Scientist: The target is the co-chaperone DjlA N-terminal domain-containing protein from Gammaproteobacteria.

Target sequence: MLTKISSFFQNLADDLTDNNTKKNSDEVTIELACAVLLCEVMRADGHFDQQEQAKLAVLLVEQFHLNEEEVKQIIDQALIQSEQATDFYRYTSKINKHFSIEQRISIVKQLWNMAYADGELASIEEHVIRKIGDLLQLRHAEYIQTKPRK

Starting minibinder: SLFMEIRSAVSKGHFMFKQENPEISPDELRKMLIEEMLKMLDLIKDYYSKEELDIIRKYWEKELEKAKRRIAQ

Colleague: All structures and binding outcomes here are computational predictions, and none has been measured.

Scientist: Binder H14 rests against target F64 and H65, and binder M37 against target F9. Does H14L+M37I weaken or strengthen the grip?

Colleague: It is predicted to weaken it. The variant has no reliable pose, so its contacts are unknown and neither mutation can be singled out.

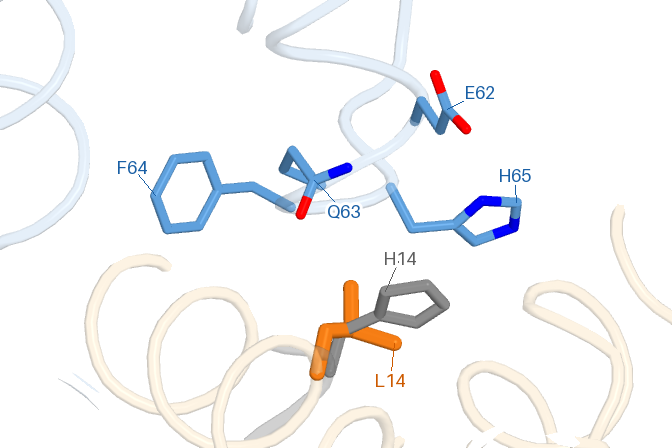
H14L beside target Q63, F64 and H65, with the old side chain gray, the new one orange and target residues blue. In every panel, a dashed line is a polar contact in that particular model; the text goes by what most predictions agree on, which may be fewer bonds.

Scientist: Binder R30 touches target H65 and hydrogen-bonds to its backbone, while binder E36 lies against target L2, I5 and F9. What's the effect of R30P+E36R?

Colleague: Negative, and strongly so in the prediction, with no dependable pose. Proline may disrupt the binder's second helix, though the charge reversal could also matter.

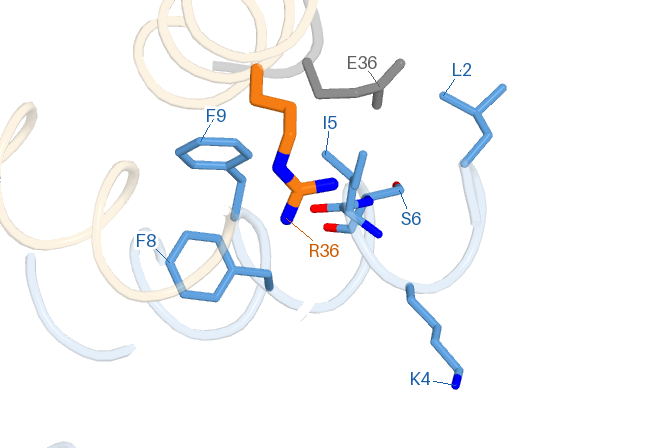
E36R laid onto the parent's pose, near target L2, I5 and F9.

Scientist: Binder E5 only grazes target K23, and binder H14 meets target F64 and H65. What's E5R+H14F likely to do to binding?

Colleague: Likely nothing, so the starting design remains the parent. Binder R5 reaches target L16, and binder F14 adds target Q63, but these extra contacts bring no clear gain.

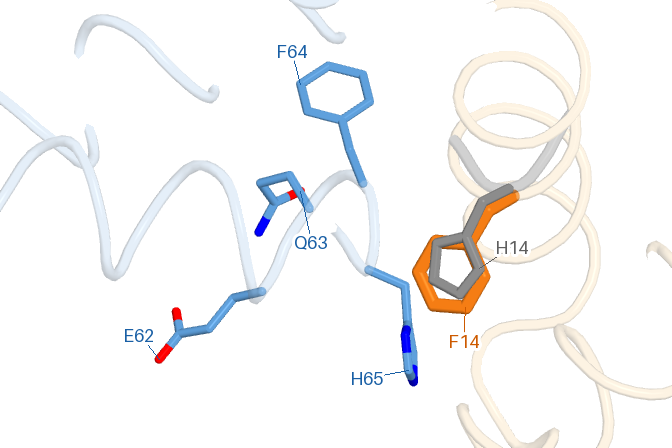
H14F beside target Q63, F64 and H65.

Scientist: Binder A9 touches target L12, and binder I44 touches target A13, L16 and T17. Is the effect of A9L+I44F on affinity positive, negative or null?

Colleague: Negative, by a large predicted margin, and no convincing pose emerges. Both side chains grow, so either may crowd the target's first helix.

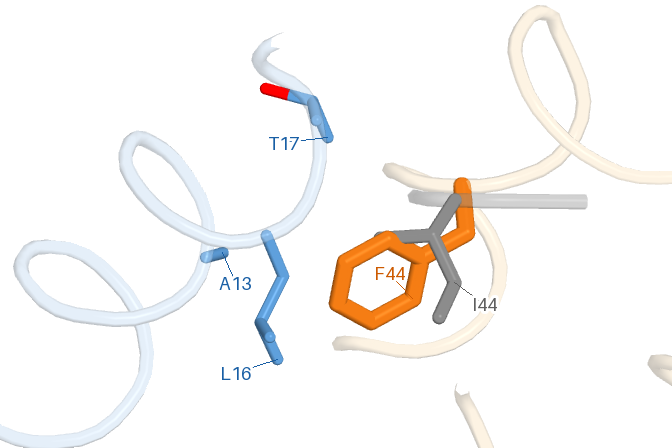
I44F beside target A13, L16 and T17.

Scientist: Does K12Q+H14F+M40V loosen or tighten the grip? Binder K12 touches target F8, H98 and F99 and hydrogen-bonds to that histidine's backbone. Binder H14 meets target F64 and H65, and binder M40 meets target F9, L12 and A13.

Colleague: It is predicted to tighten it, and this becomes the parent. Binder Q12 loses the hydrogen bond but adds target I30, binder F14 adds target Q63, and binder V40 gives up target L12. Hydrogen bonds to target H65 and N67 also disappear. Better packing may outweigh those losses, but no single mutation can take the credit.

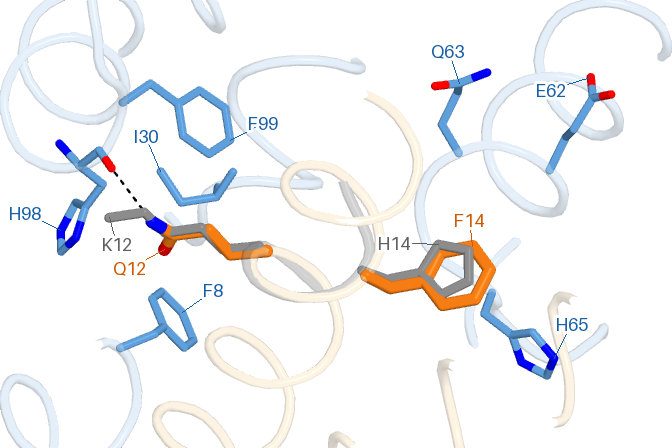
K12Q and H14F with target F8, I30, Q63, H65, H98 and F99.

Scientist: Binder V10 sits against target F9, and binder F14 against target Q63, F64 and H65. What does V10D+F14T do?

Colleague: Negative, with a steep predicted drop and no trustworthy pose. Burying a charge beside a phenylalanine is probably costly, and threonine offers much less packing surface than the ring it replaces.

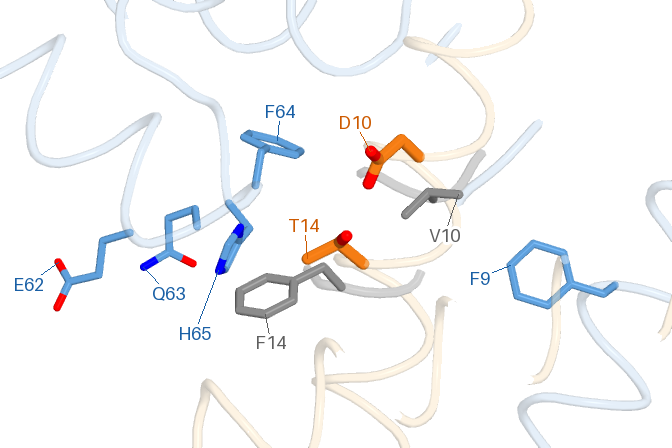
V10D and F14T laid onto the parent's pose, near target F9, Q63, F64 and H65.

Scientist: Binder M16 nestles against target F8, F99 and Q103, and binder Y47 against target T17. What's M16R+Y47H likely to do?

Colleague: Likely diminish binding greatly. The binder cannot be placed reliably. Arginine may suit that aromatic patch poorly, though the loss of tyrosine could contribute.

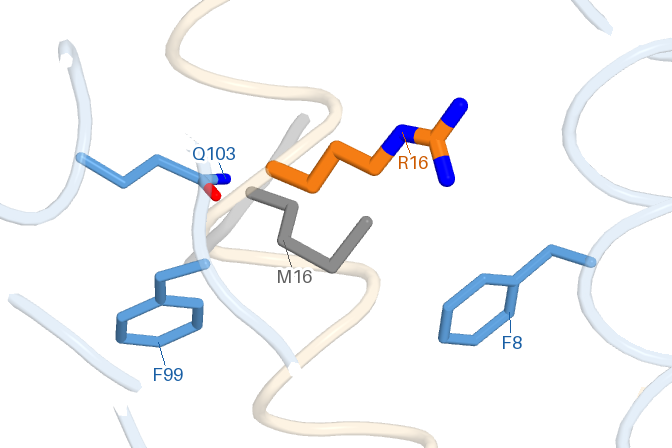
M16R beside target F8, F99 and Q103.

Scientist: Binder Q12 contacts target F8, I30, H98 and F99; binder F15 contacts target Q63, F64, F99 and I107; and binder M32 contacts target L2 and I5. Is Q12I+F15I+M32Q positive, negative or null for affinity?

Colleague: Negative, as computed. Binder I12 loses target F99, binder I15 loses target Q63 and I107, and binder Q32 only brushes target M1 and I5. New hydrogen bonds elsewhere, to target E31 and H65, apparently cannot make up for the thinner packing.

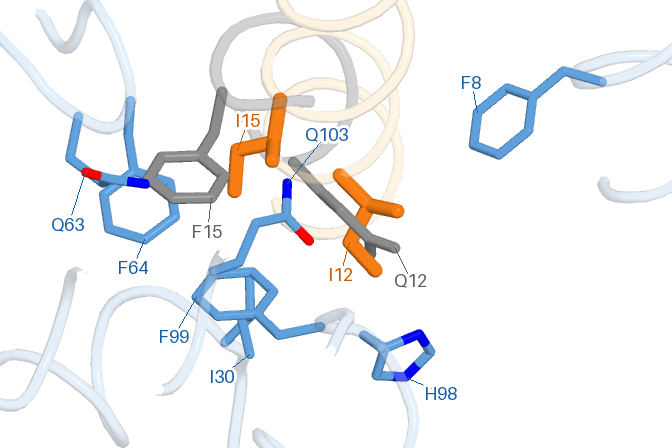
Q12I and F15I with target F8, I30, Q63, F64, H98 and F99.

Scientist: Binder E5 now skims target L16, and binder V10 touches target F9. Does E5F+V10I weaken or strengthen the grip?

Colleague: Neither, the predicted grip is essentially unchanged, and the parent stays. Binder F5 lies against target L12 and L16, while binder I10 keeps target F9. Position 10 seems to tolerate a slightly larger hydrophobic side chain.

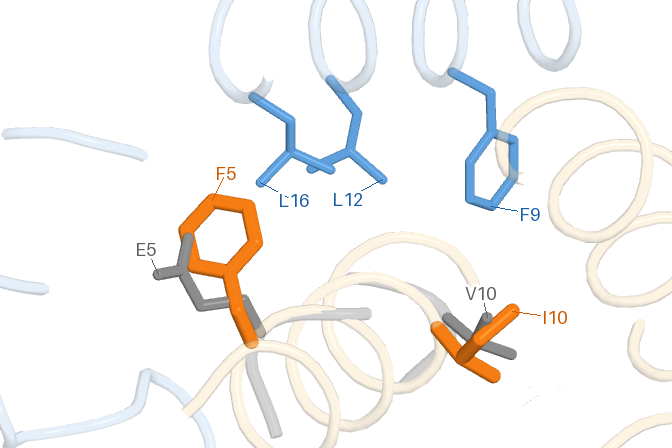
E5F and V10I beside target F9, L12 and L16.

Scientist: Binder R30 leans on target H65, and binder M37 on target F9. What's the effect of R30Y+M37V?

Colleague: Positive, with a large predicted gain, making this the parent. Both positions keep their partners, and binder R7 gains a hydrogen bond to the backbone of target H65, although some contacts with target I5 and Q63 go. Tyrosine may fit the histidine ring well, and valine may pack more compactly, but their contributions cannot be separated.

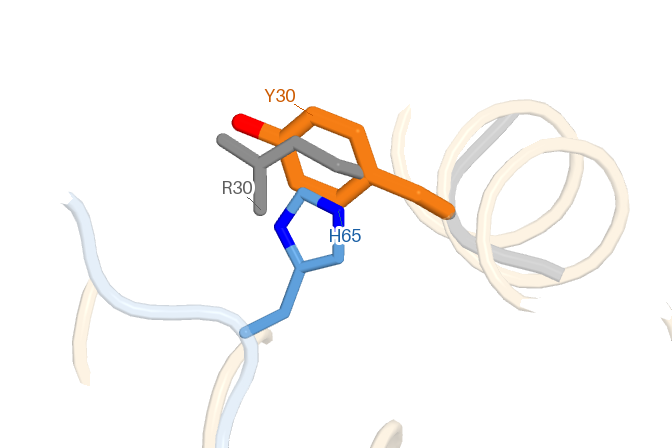
R30Y beside target H65.

Scientist: Binder G13 hardly reaches target F8, and binder L29 just brushes target I5. What's G13K+L29I likely to do?

Colleague: Likely diminish binding sharply. Binder K13 meets target I5, F8 and F9, while binder I29 has no stable contact. Binder M16 and F17 both lose target F8, and the latter also loses target K4. Glycine probably leaves room for its neighbours to pack.

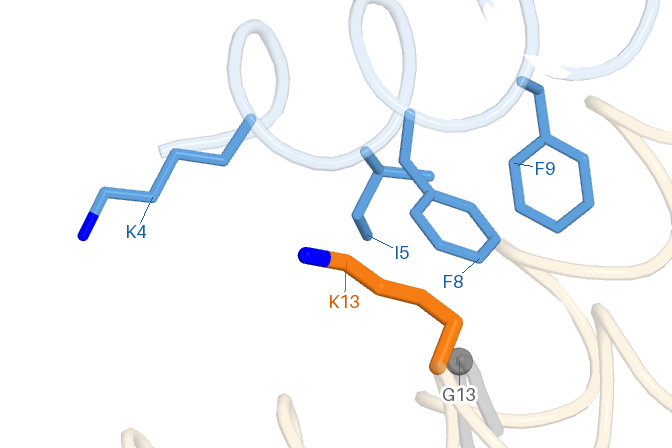
G13K among target K4, I5, F8 and F9.

Scientist: Binder F17 covers target K4, I5 and F8, and binder E36 lies along target I5, S6 and F9. Is the effect of F17R+E36R positive, negative or null?

Colleague: Negative, heavily so in the prediction, with no credible pose. Losing a ring and adding positive charge near target K4 could both hurt. Both variants containing E36R fare badly, but neither isolates it.

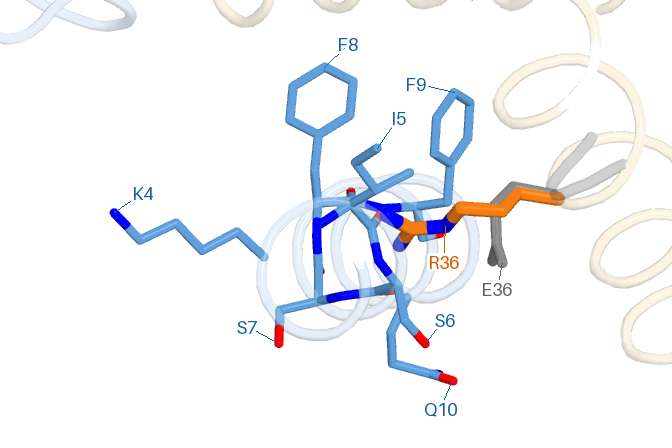
E36R laid onto the parent's pose, near target I5, S6 and F9.

Scientist: Binder L2 and E5 both touch target L16 in this parent. Does L2S+E5R weaken or strengthen the grip?

Colleague: It is predicted to strengthen it, and both mutations join the parent. Binder S2 makes no lasting contact, while binder R5 keeps target L16 and hydrogen-bonds to the backbone of target D15. Binder A9 also gains target F8. Arginine may suit this acidic stretch, but E5R+H14F makes no clear difference earlier, so the gain may depend on L2S or the other accumulated mutations.

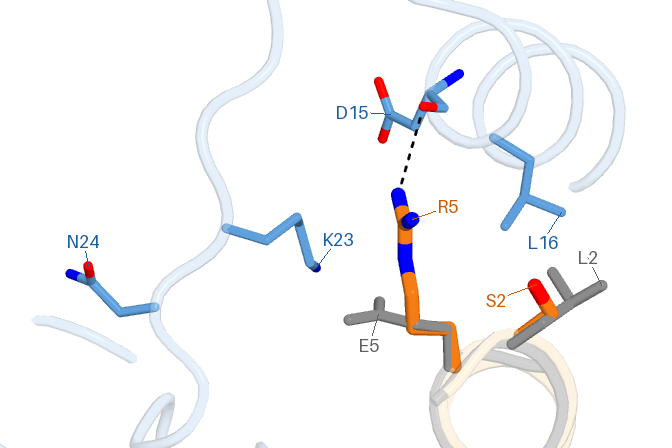
L2S and E5R near target D15 and L16.

Scientist: Binder S11 touches target F64 and hydrogen-bonds to its backbone, and binder Y47 rests on target T17. What's the effect of S11N+Y47S?

Colleague: Negative, with a large computed loss. Binder N11 trades that hydrogen bond for one to target E31 and touches target F64 and L66. Binder S47 leaves target T17, and its backbone bonds to target K22. These polar contacts seem poor substitutes for the snug serine, the tyrosine's packing, or both.

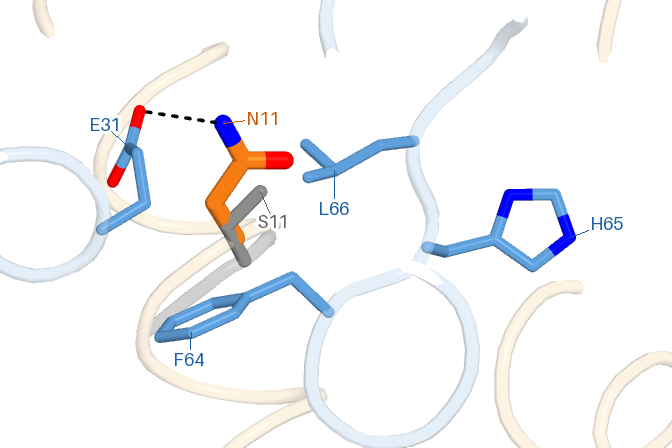
S11N among target E31, F64, H65 and L66.

Scientist: Binder Q12 meets target F8, I30 and F99; binder M16 meets target F8, F99 and Q103; and binder Q19 hydrogen-bonds to target S106. What's Q12L+M16Y+Q19I likely to do?

Colleague: Likely diminish binding a great deal. Binder L12 keeps the same partners, but binder Y16 retains only target Q103, and binder I19 touches target S106 without a hydrogen bond. The loss may reflect that missing bond, or a rigid ring fitting less well than flexible methionine.

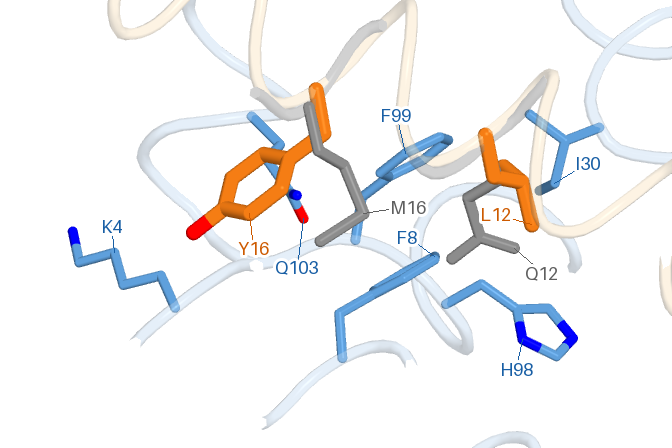
Q12L and M16Y with target F8, I30, F99 and Q103.

Scientist: Binder Y30 lies against target H65, and binder V37 against target F9. Is Y30T+V37T positive, negative or null for affinity?

Colleague: Negative, by a wide predicted margin. Binder T30 still touches target H65, but binder T37 scarcely reaches target F9. The likely costs are a lost ring at position 30 and a hydroxyl replacing a methyl at position 37.

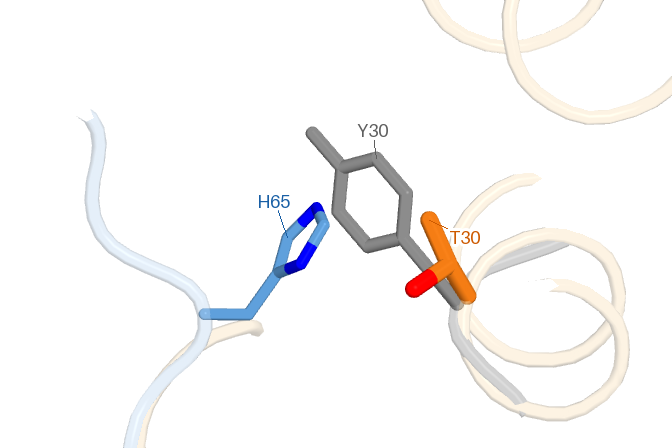
Y30T beside target H65.

Scientist: Which design comes out best overall?

Colleague: The one carrying L2S+E5R+K12Q+H14F+R30Y+M37V+M40V. It is predicted to bind far better than the start, with a confidently modelled interface.

Final sequence: SSFMRIRSAVSQGFFMFKQENPEISPDELYKMLIEEVLKVLDLIKDYYSKEELDIIRKYWEKELEKAKRRIAQ

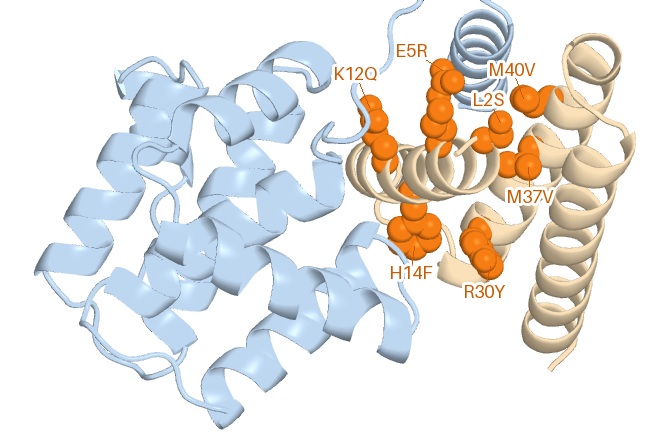
The final complex, with the target pale blue, the binder pale orange and side chains that differ from the start as orange spheres.

Scientist: What does this target want from a binder?

Colleague: The predictions favor close hydrophobic packing around target F8, F9, F64 and F99, supplied by binder V10, F15, M16, F17, V37 and V40. They favor aromatic rings at binder positions 14 and 30 beside target H65, and keeping binder I44 and Y47 near target T17.

Among polar residues, they favor binder S11 bonding to the backbone of target F64, binder Q12 beside target I30, and binder Q19 bonding to target S106. Binder R5 near target D15 is favored together with binder S2.

Because the mutations come in groups, each preference is an inference. With that caution, the predictions favor avoiding extra bulk at binder positions 9, 13 and 44, charges at 10, 16 and 17, arginine at 36, a polar side chain at 37, and proline at 30 within the second helix.